The target is a CCL2-like lectin domain-containing protein from Agaricomycetes.

Target sequence: MDKNPSKWTGPPTYHTSKTMSRPSPGSYVIYNRVLSPNGEKLAITFNGQNNTLIVTPKNDSPGQIFNLSNYDANTMFFVPQSNSGLQVAWGNAGATPMTAGLYVWTIRSTPSGYTIQDGGVTQNWHLDVADRNSLVAIAPDQGSERYRWVVEPVGNPNFQ

Starting minibinder: MKYFIYAMRAIKIDDGTIFIVHARKDGKDVVLEVKADIENEEISNEEIQEVYEKAKEKLNSLQ

Backbone model:
Amino acid sequence: MDKNPSKWTGPPTYHTSKTMSRPSPGSYVIYNRVLSPNGEKLAITFNGQNNTLIVTPKNDSPGQIFNLSNYDANTMFFVPQSNSGLQVAWGNAGATPMTAGLYVWTIRSTPSGYTIQDGGVTQNWHLDVADRNSLVAIAPDQGSERYRWVVEPVGNPNFQ
Amino acid sequence: MKYFIYAMRAIKIDDGTIFIVHARKDGKDVVLEVKADIENEEISNEEIQEVYEKAKEKLNSLQ
Repeated sequence: MDKNPSKWTGPPTYHTSKTMSRPSPGSYVIYNRVLSPNGEKLAITFNGQNNTLIVTPKNDSPGQIFNLSNYDANTMFFVPQSNSGLQVAWGNAGATPMTAGLYVWTIRSTPSGYTIQDGGVTQNWHLDVADRNSLVAIAPDQGSERYRWVVEPVGNPNFQ
Repeated sequence: MKYFIYAMRAIKIDDGTIFIVHARKDGKDVVLEVKADIENEEISNEEIQEVYEKAKEKLNSLQ
């Protein structure tokens, strides 16, 4: 219960884009801020080409690793490590790995975790329910923790 | 730098679906329409992938 959406005092400066940084290019496990009912971290999991991404309990397997690389100043490609010929795109039910295209996402740090949004910054990756096999859906931000992600580098002992 | 797709939306019409695809290159925005003859109420991810491939071909022809 650390959400405080009604309290805004404004930033100390106009540089909001500099306080909302994206991760460095690299390999990551991405998991939701909300734990499963059993206390498990719910990591985004590659579920096959053209299958909308799901979350499963975090285990750092190759199916949970995504390679992020820059496209422009504000956007990144998301590539499942399990199949580097794919990029995550906007599918019918949510974020979906598809054959290579120029699909980009805006990923930015906030005080409560990362947001992952379309390149127009209009809709967010989220879970409708924080549980195993839930889809990574896309909808306008509701400010809740299910719309926030932890982006954890693979193999970095100094992370955190 | 190539055009990148940053948003897409679907509009149902009487005989299919029109996809509005938004792309950008170096600050220049384009909007493409891709019509698909999708007979079902639900659009499969395979059909969406085909829309993206058609959009990429159209975008690659712009320069």

Every structure and every effect on binding described here is a computed prediction, not a measurement.

In the first step, the binder carrying asparagine in place of Asp26 is predicted to match the starting design, which remains the baseline. Neither residue makes a steady target contact from this loop, so removing the negative charge seems to matter little.

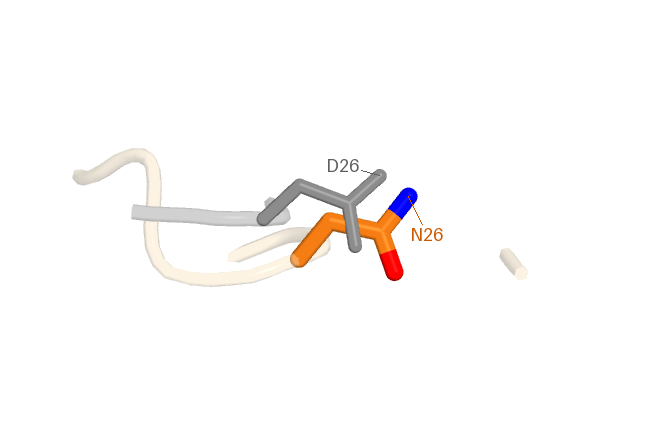
Asparagine (orange) in place of the binder's Asp26 (gray), with no target residue (blue in other close-ups) near enough to draw. Throughout, dashed lines are the polar contacts of just the one model drawn; the text goes by what most predictions agree on, which may be fewer bonds.

The variant with glutamate in place of Asp14 is predicted to bind far less tightly than the baseline. This binder loop residue has no steady target contact, and the variant cannot be placed reliably on the target, so contacts don't explain the loss. Since the charge is unchanged, one possibility is that the loop needs the shorter aspartate to hold its shape.

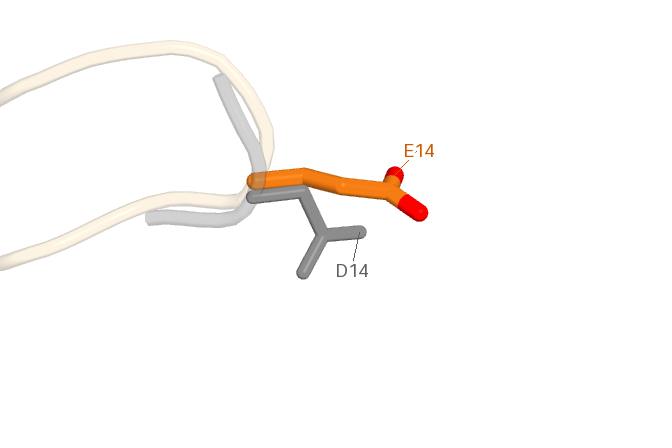
Glutamate in place of Asp14, laid onto the earlier design's pose, with no target residue close enough to draw.

Swap in arginine in place of Tyr3 and you get a weaker predicted binder. The loop tyrosine only grazes the target's Tyr71 and Leu102, and the arginine variant has no dependable pose to compare. A flexible, charged side chain may suit this spot less well than an aromatic ring.

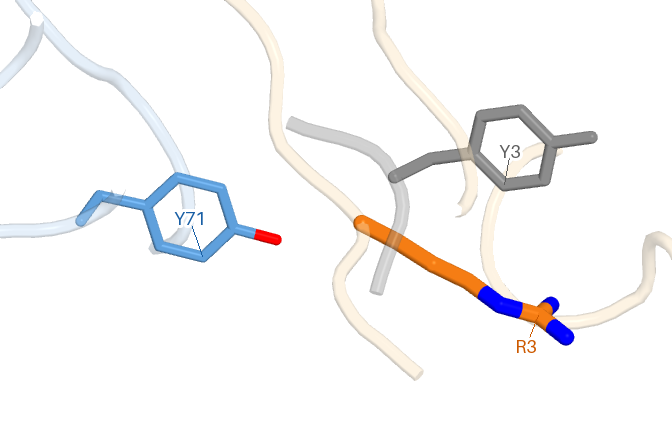
Arginine in place of Tyr3, beside the target's Tyr71.

Introduced into the baseline, lysine in place of Tyr52 produces a large loss in predicted binding. From the binder's helix, the tyrosine rests against the target's Ala89, Met98 and Tyr103 and hydrogen-bonds to the backbone of its Trp90. The variant's placement is uncertain, but lysine probably cannot cover this hydrophobic patch as a broad ring does. The starting design is still the baseline.

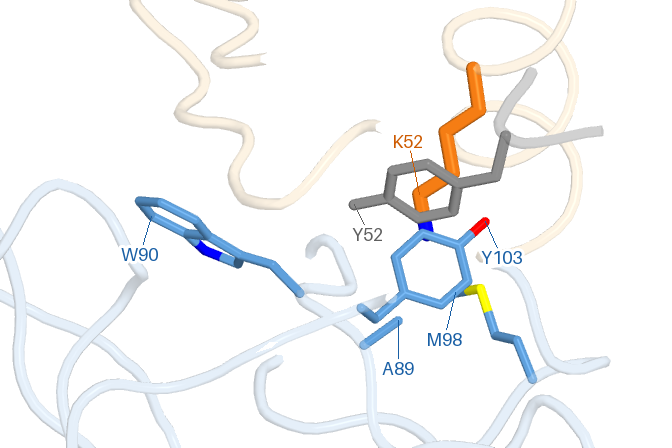
Lysine in place of Tyr52, with the target's Ala89, Trp90, Met98 and Tyr103.

With alanine in place of Phe4, the binder far outperforms the baseline in predicted binding. Phenylalanine, on the binder's first strand, lies against the target's Tyr71, Leu102 and Val104. Alanine keeps those contacts and adds a hydrogen bond from its backbone to Tyr71, while the binder's Tyr52 picks up the target's Ala100. The ring may have been too bulky for the strand to settle well. This replacement is carried forward.

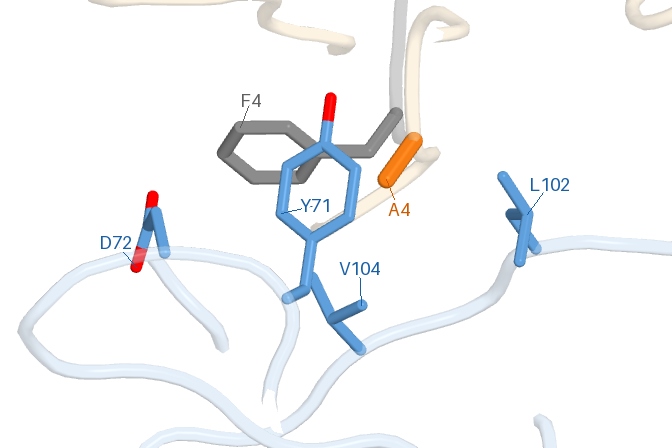
Alanine in place of Phe4, with the target's Tyr71, Asp72, Leu102 and Val104.

The variant with alanine in place of Ile5 is expected to bind far less tightly than the new baseline. Both residues pair their backbone with the target's Leu102 and Val104 and touch its Tyr103. Elsewhere, the backbone of binder Tyr3 gains a hydrogen bond to target Tyr71, but binder Met1, Asn45 and Tyr52 lose their packing against target Tyr71, Asn92 and Ala100, respectively. Isoleucine's bulk and strand preference probably brace the wider interface, and it stays.

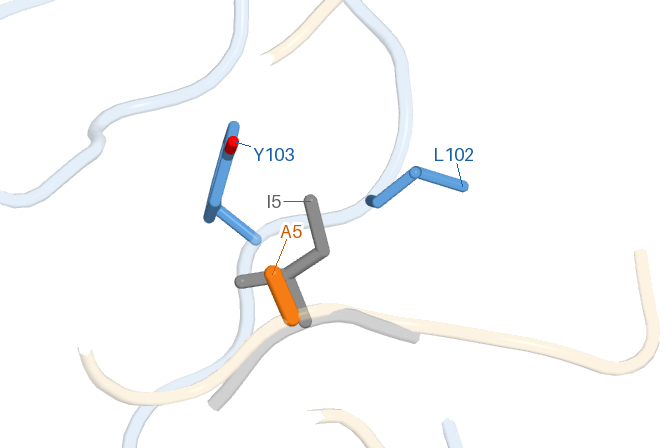
Alanine in place of Ile5, with the target's Leu102 and Tyr103.

Put histidine in place of Asn45 and the binder ends up much weaker in prediction. This helix asparagine hydrogen-bonds to the backbones of the target's Asn50 and Asn92 and to the Asn92 side chain, nestling against both residues and Met98. The histidine variant finds no convincing pose, perhaps because its ring cannot reproduce that compact polar network.

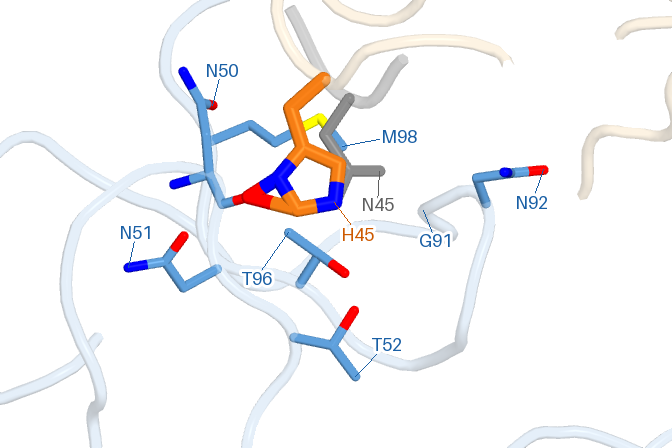
Histidine in place of Asn45, among target residues including Asn50, Asn92, Thr96 and Met98.

At the same position, threonine in place of Asn45 also produces a large predicted loss against the baseline. Again the complex is too uncertain to read contacts from. Threonine is small and polar, so excess bulk cannot explain both results. More likely, the reach and hydrogen-bonding geometry of the amide matter, and Asn45 is kept.

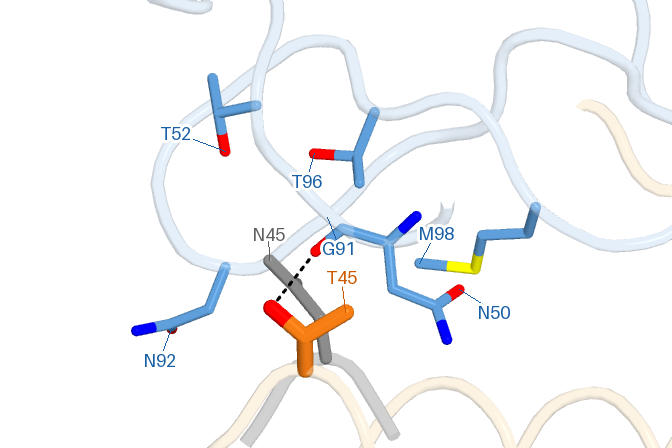
Threonine in place of Asn45, among target residues including Asn50, Gly91, Asn92 and Met98.

The binder carrying arginine in place of Lys56 is predicted to outperform the baseline. From the helix, lysine only brushes the target's Gly101, whereas arginine hydrogen-bonds to the backbone of target Leu102. Its longer reach and guanidinium group plausibly account for the gain, even though a salt bridge between binder Arg24 and target Asp72 is lost. The baseline now carries Ala4 and Arg56.

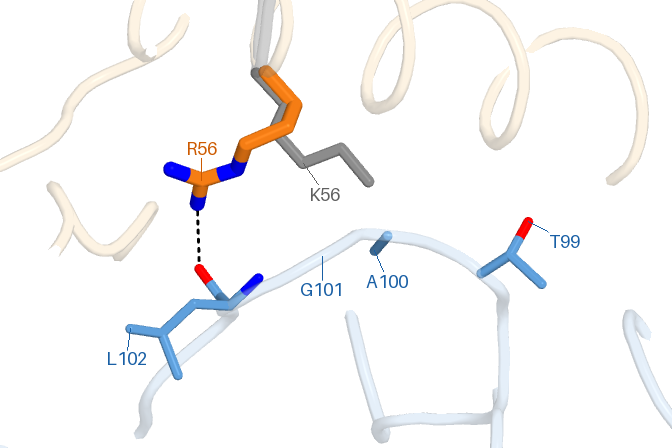
Arginine in place of Lys56, with the target's Thr99, Ala100, Gly101 and Leu102.

The variant with valine in place of Ile43 is computed to bind about as tightly as the baseline. This loop residue hydrogen-bonds to the target's Asn92 through its backbone, and valine does the same. The extra carbon appears dispensable, but with nothing gained, Ile43 stays.

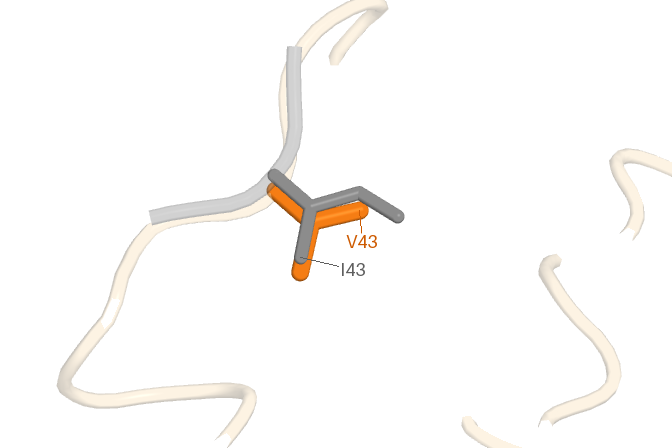
Valine in place of Ile43, with no target residue near enough to draw.

Swap in tryptophan in place of Tyr3 and predicted binding stays level with the baseline. Like tyrosine, it only skims the target's Tyr71 and Leu102. The salt bridge from binder Arg24 to target Asp72 returns without a net benefit, so the replacement is not kept. Together with the arginine result, this suggests the position tolerates a larger ring better than a positive charge.

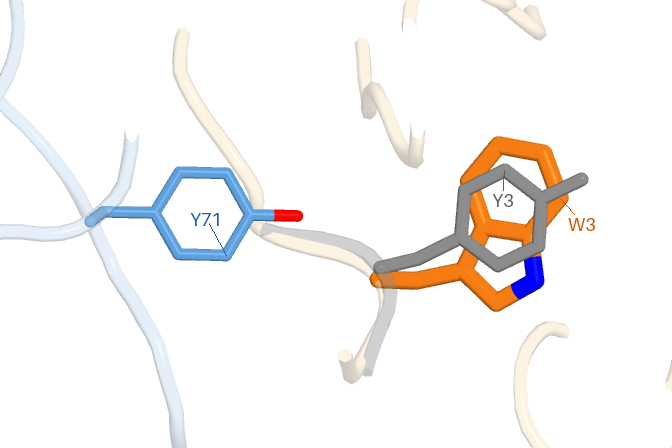
Tryptophan in place of Tyr3, beside the target's Tyr71.

Introduced into the baseline, isoleucine in place of Tyr6 produces no net change in predicted binding. Either residue, on the binder's first strand, sits against the target's Gly119 and bonds to it backbone to backbone. That interaction apparently needs no aromatic ring, and the baseline is unchanged.

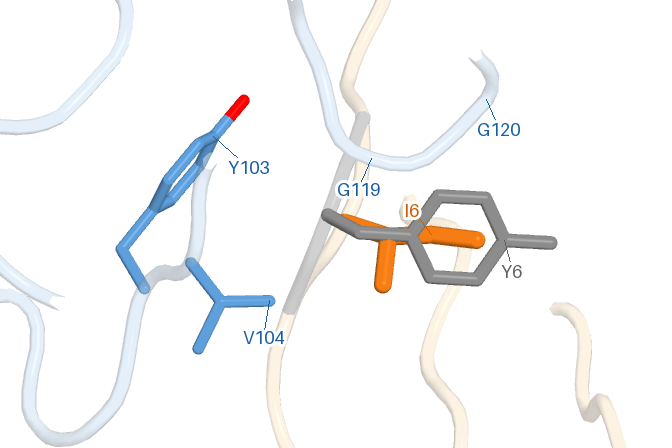
Isoleucine in place of Tyr6, with the target's Tyr103, Val104, Gly119 and Gly120.

With valine in place of Glu53, the binder is expected to match the baseline. The helix glutamate hydrogen-bonds to the target's Thr99, which valine hardly reaches. The bond seems to be worth little, as often happens when water can satisfy the same polar groups. Glu53 is retained.

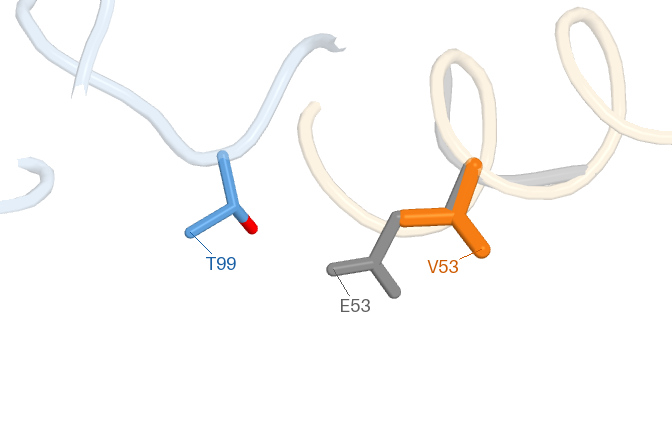
Valine in place of Glu53, beside the target's Thr99.

The variant with phenylalanine in place of Met1 is predicted to bind less tightly than the baseline. The N-terminal methionine leans on the target's Tyr71, while phenylalanine finds no steady contact. Binder Tyr3 gains packing against target Leu102, but binder Ala4 loses it. The hydrogen bonds from the binder's Lys2 backbone to target Tyr71 and from its Arg56 to the target's Leu102 backbone also disappear.

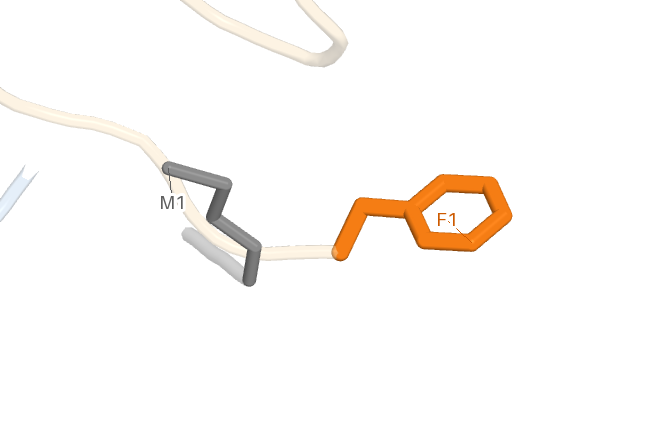
Phenylalanine in place of Met1, with the old binder laid onto the new pose and no target residue close enough to draw.

Try tyrosine in place of Met1 and the result is again a weaker predicted binder than the baseline. This ring does engage the target, touching Phe77 and Leu102 as well as Tyr71. However, the same hydrogen bonds from binder Lys2 and Arg56 are lost, along with the packing of binder Asn45 against target Asn92. Both aromatic replacements may shift how the binder sits, at a cost that extra local contact cannot repay. Met1 stays.

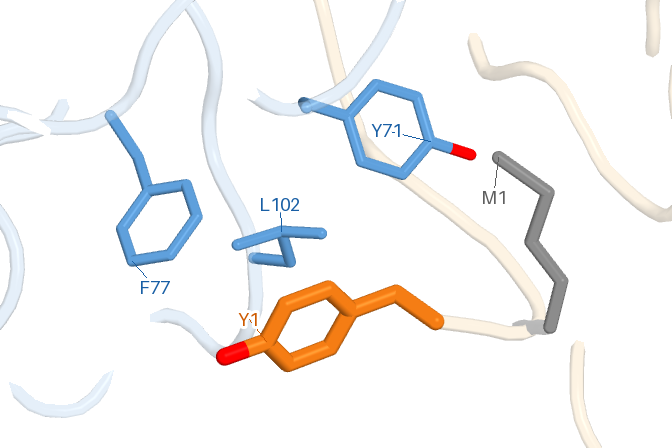
Tyrosine in place of Met1, with the old binder laid onto the new pose, beside the target's Tyr71, Phe77 and Leu102.

Placed in the baseline, valine in place of Tyr6 leaves predicted binding about the same and is not adopted. It preserves both the backbone hydrogen bond and the packing with the target's Gly119. As with isoleucine, the strand's backbone seems to do most of the work.

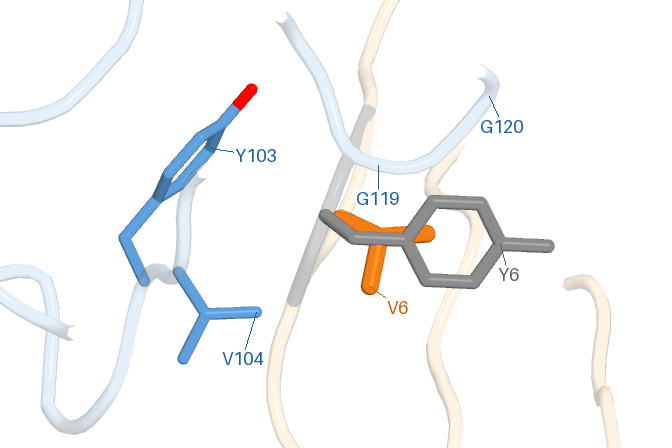
Valine in place of Tyr6, with the target's Tyr103, Val104, Gly119 and Gly120.

The best design overall has alanine in place of Phe4 and arginine in place of Lys56. Its interface is modelled with confidence, and it is predicted to bind far better than the starting design.

Final sequence: MKYAIYAMRAIKIDDGTIFIVHARKDGKDVVLEVKADIENEEISNEEIQEVYEKAREKLNSLQ

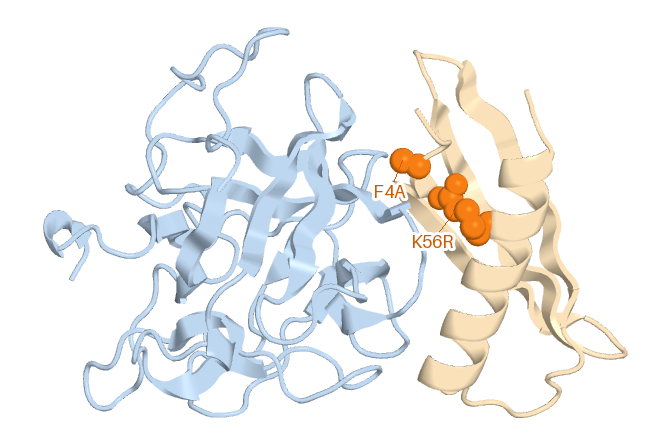
The whole final complex, with the target pale blue, the binder pale orange, and the Ala4 and Arg56 side chains as orange spheres.

For this target, the predictions favor a binder strand whose backbone pairs with the target's Leu102, Val104 and Gly119. Along that strand, position 4 does better with a small alanine than with phenylalanine, position 5 needs a larger hydrophobic residue such as isoleucine, and position 6 accepts tyrosine, isoleucine or valine. Just ahead of it, they favor methionine at position 1 and an aromatic ring at position 3.

On the binder's helix, they favor the amide of Asn45 for the target's Asn50 and Asn92, the ring of Tyr52 for its Ala89, Met98 and Tyr103, and Arg56 to reach its Leu102 backbone. Binder Ile48 and Gln49 also contact the patch around target Met98, though neither is varied here. Positions 43 and 53 tolerate valine. The replacements to avoid are phenylalanine or tyrosine at position 1, arginine at 3, alanine at 5, histidine or threonine at 45, lysine at 52, and even the conservative glutamate at 14, where the original residue makes no steady target contact.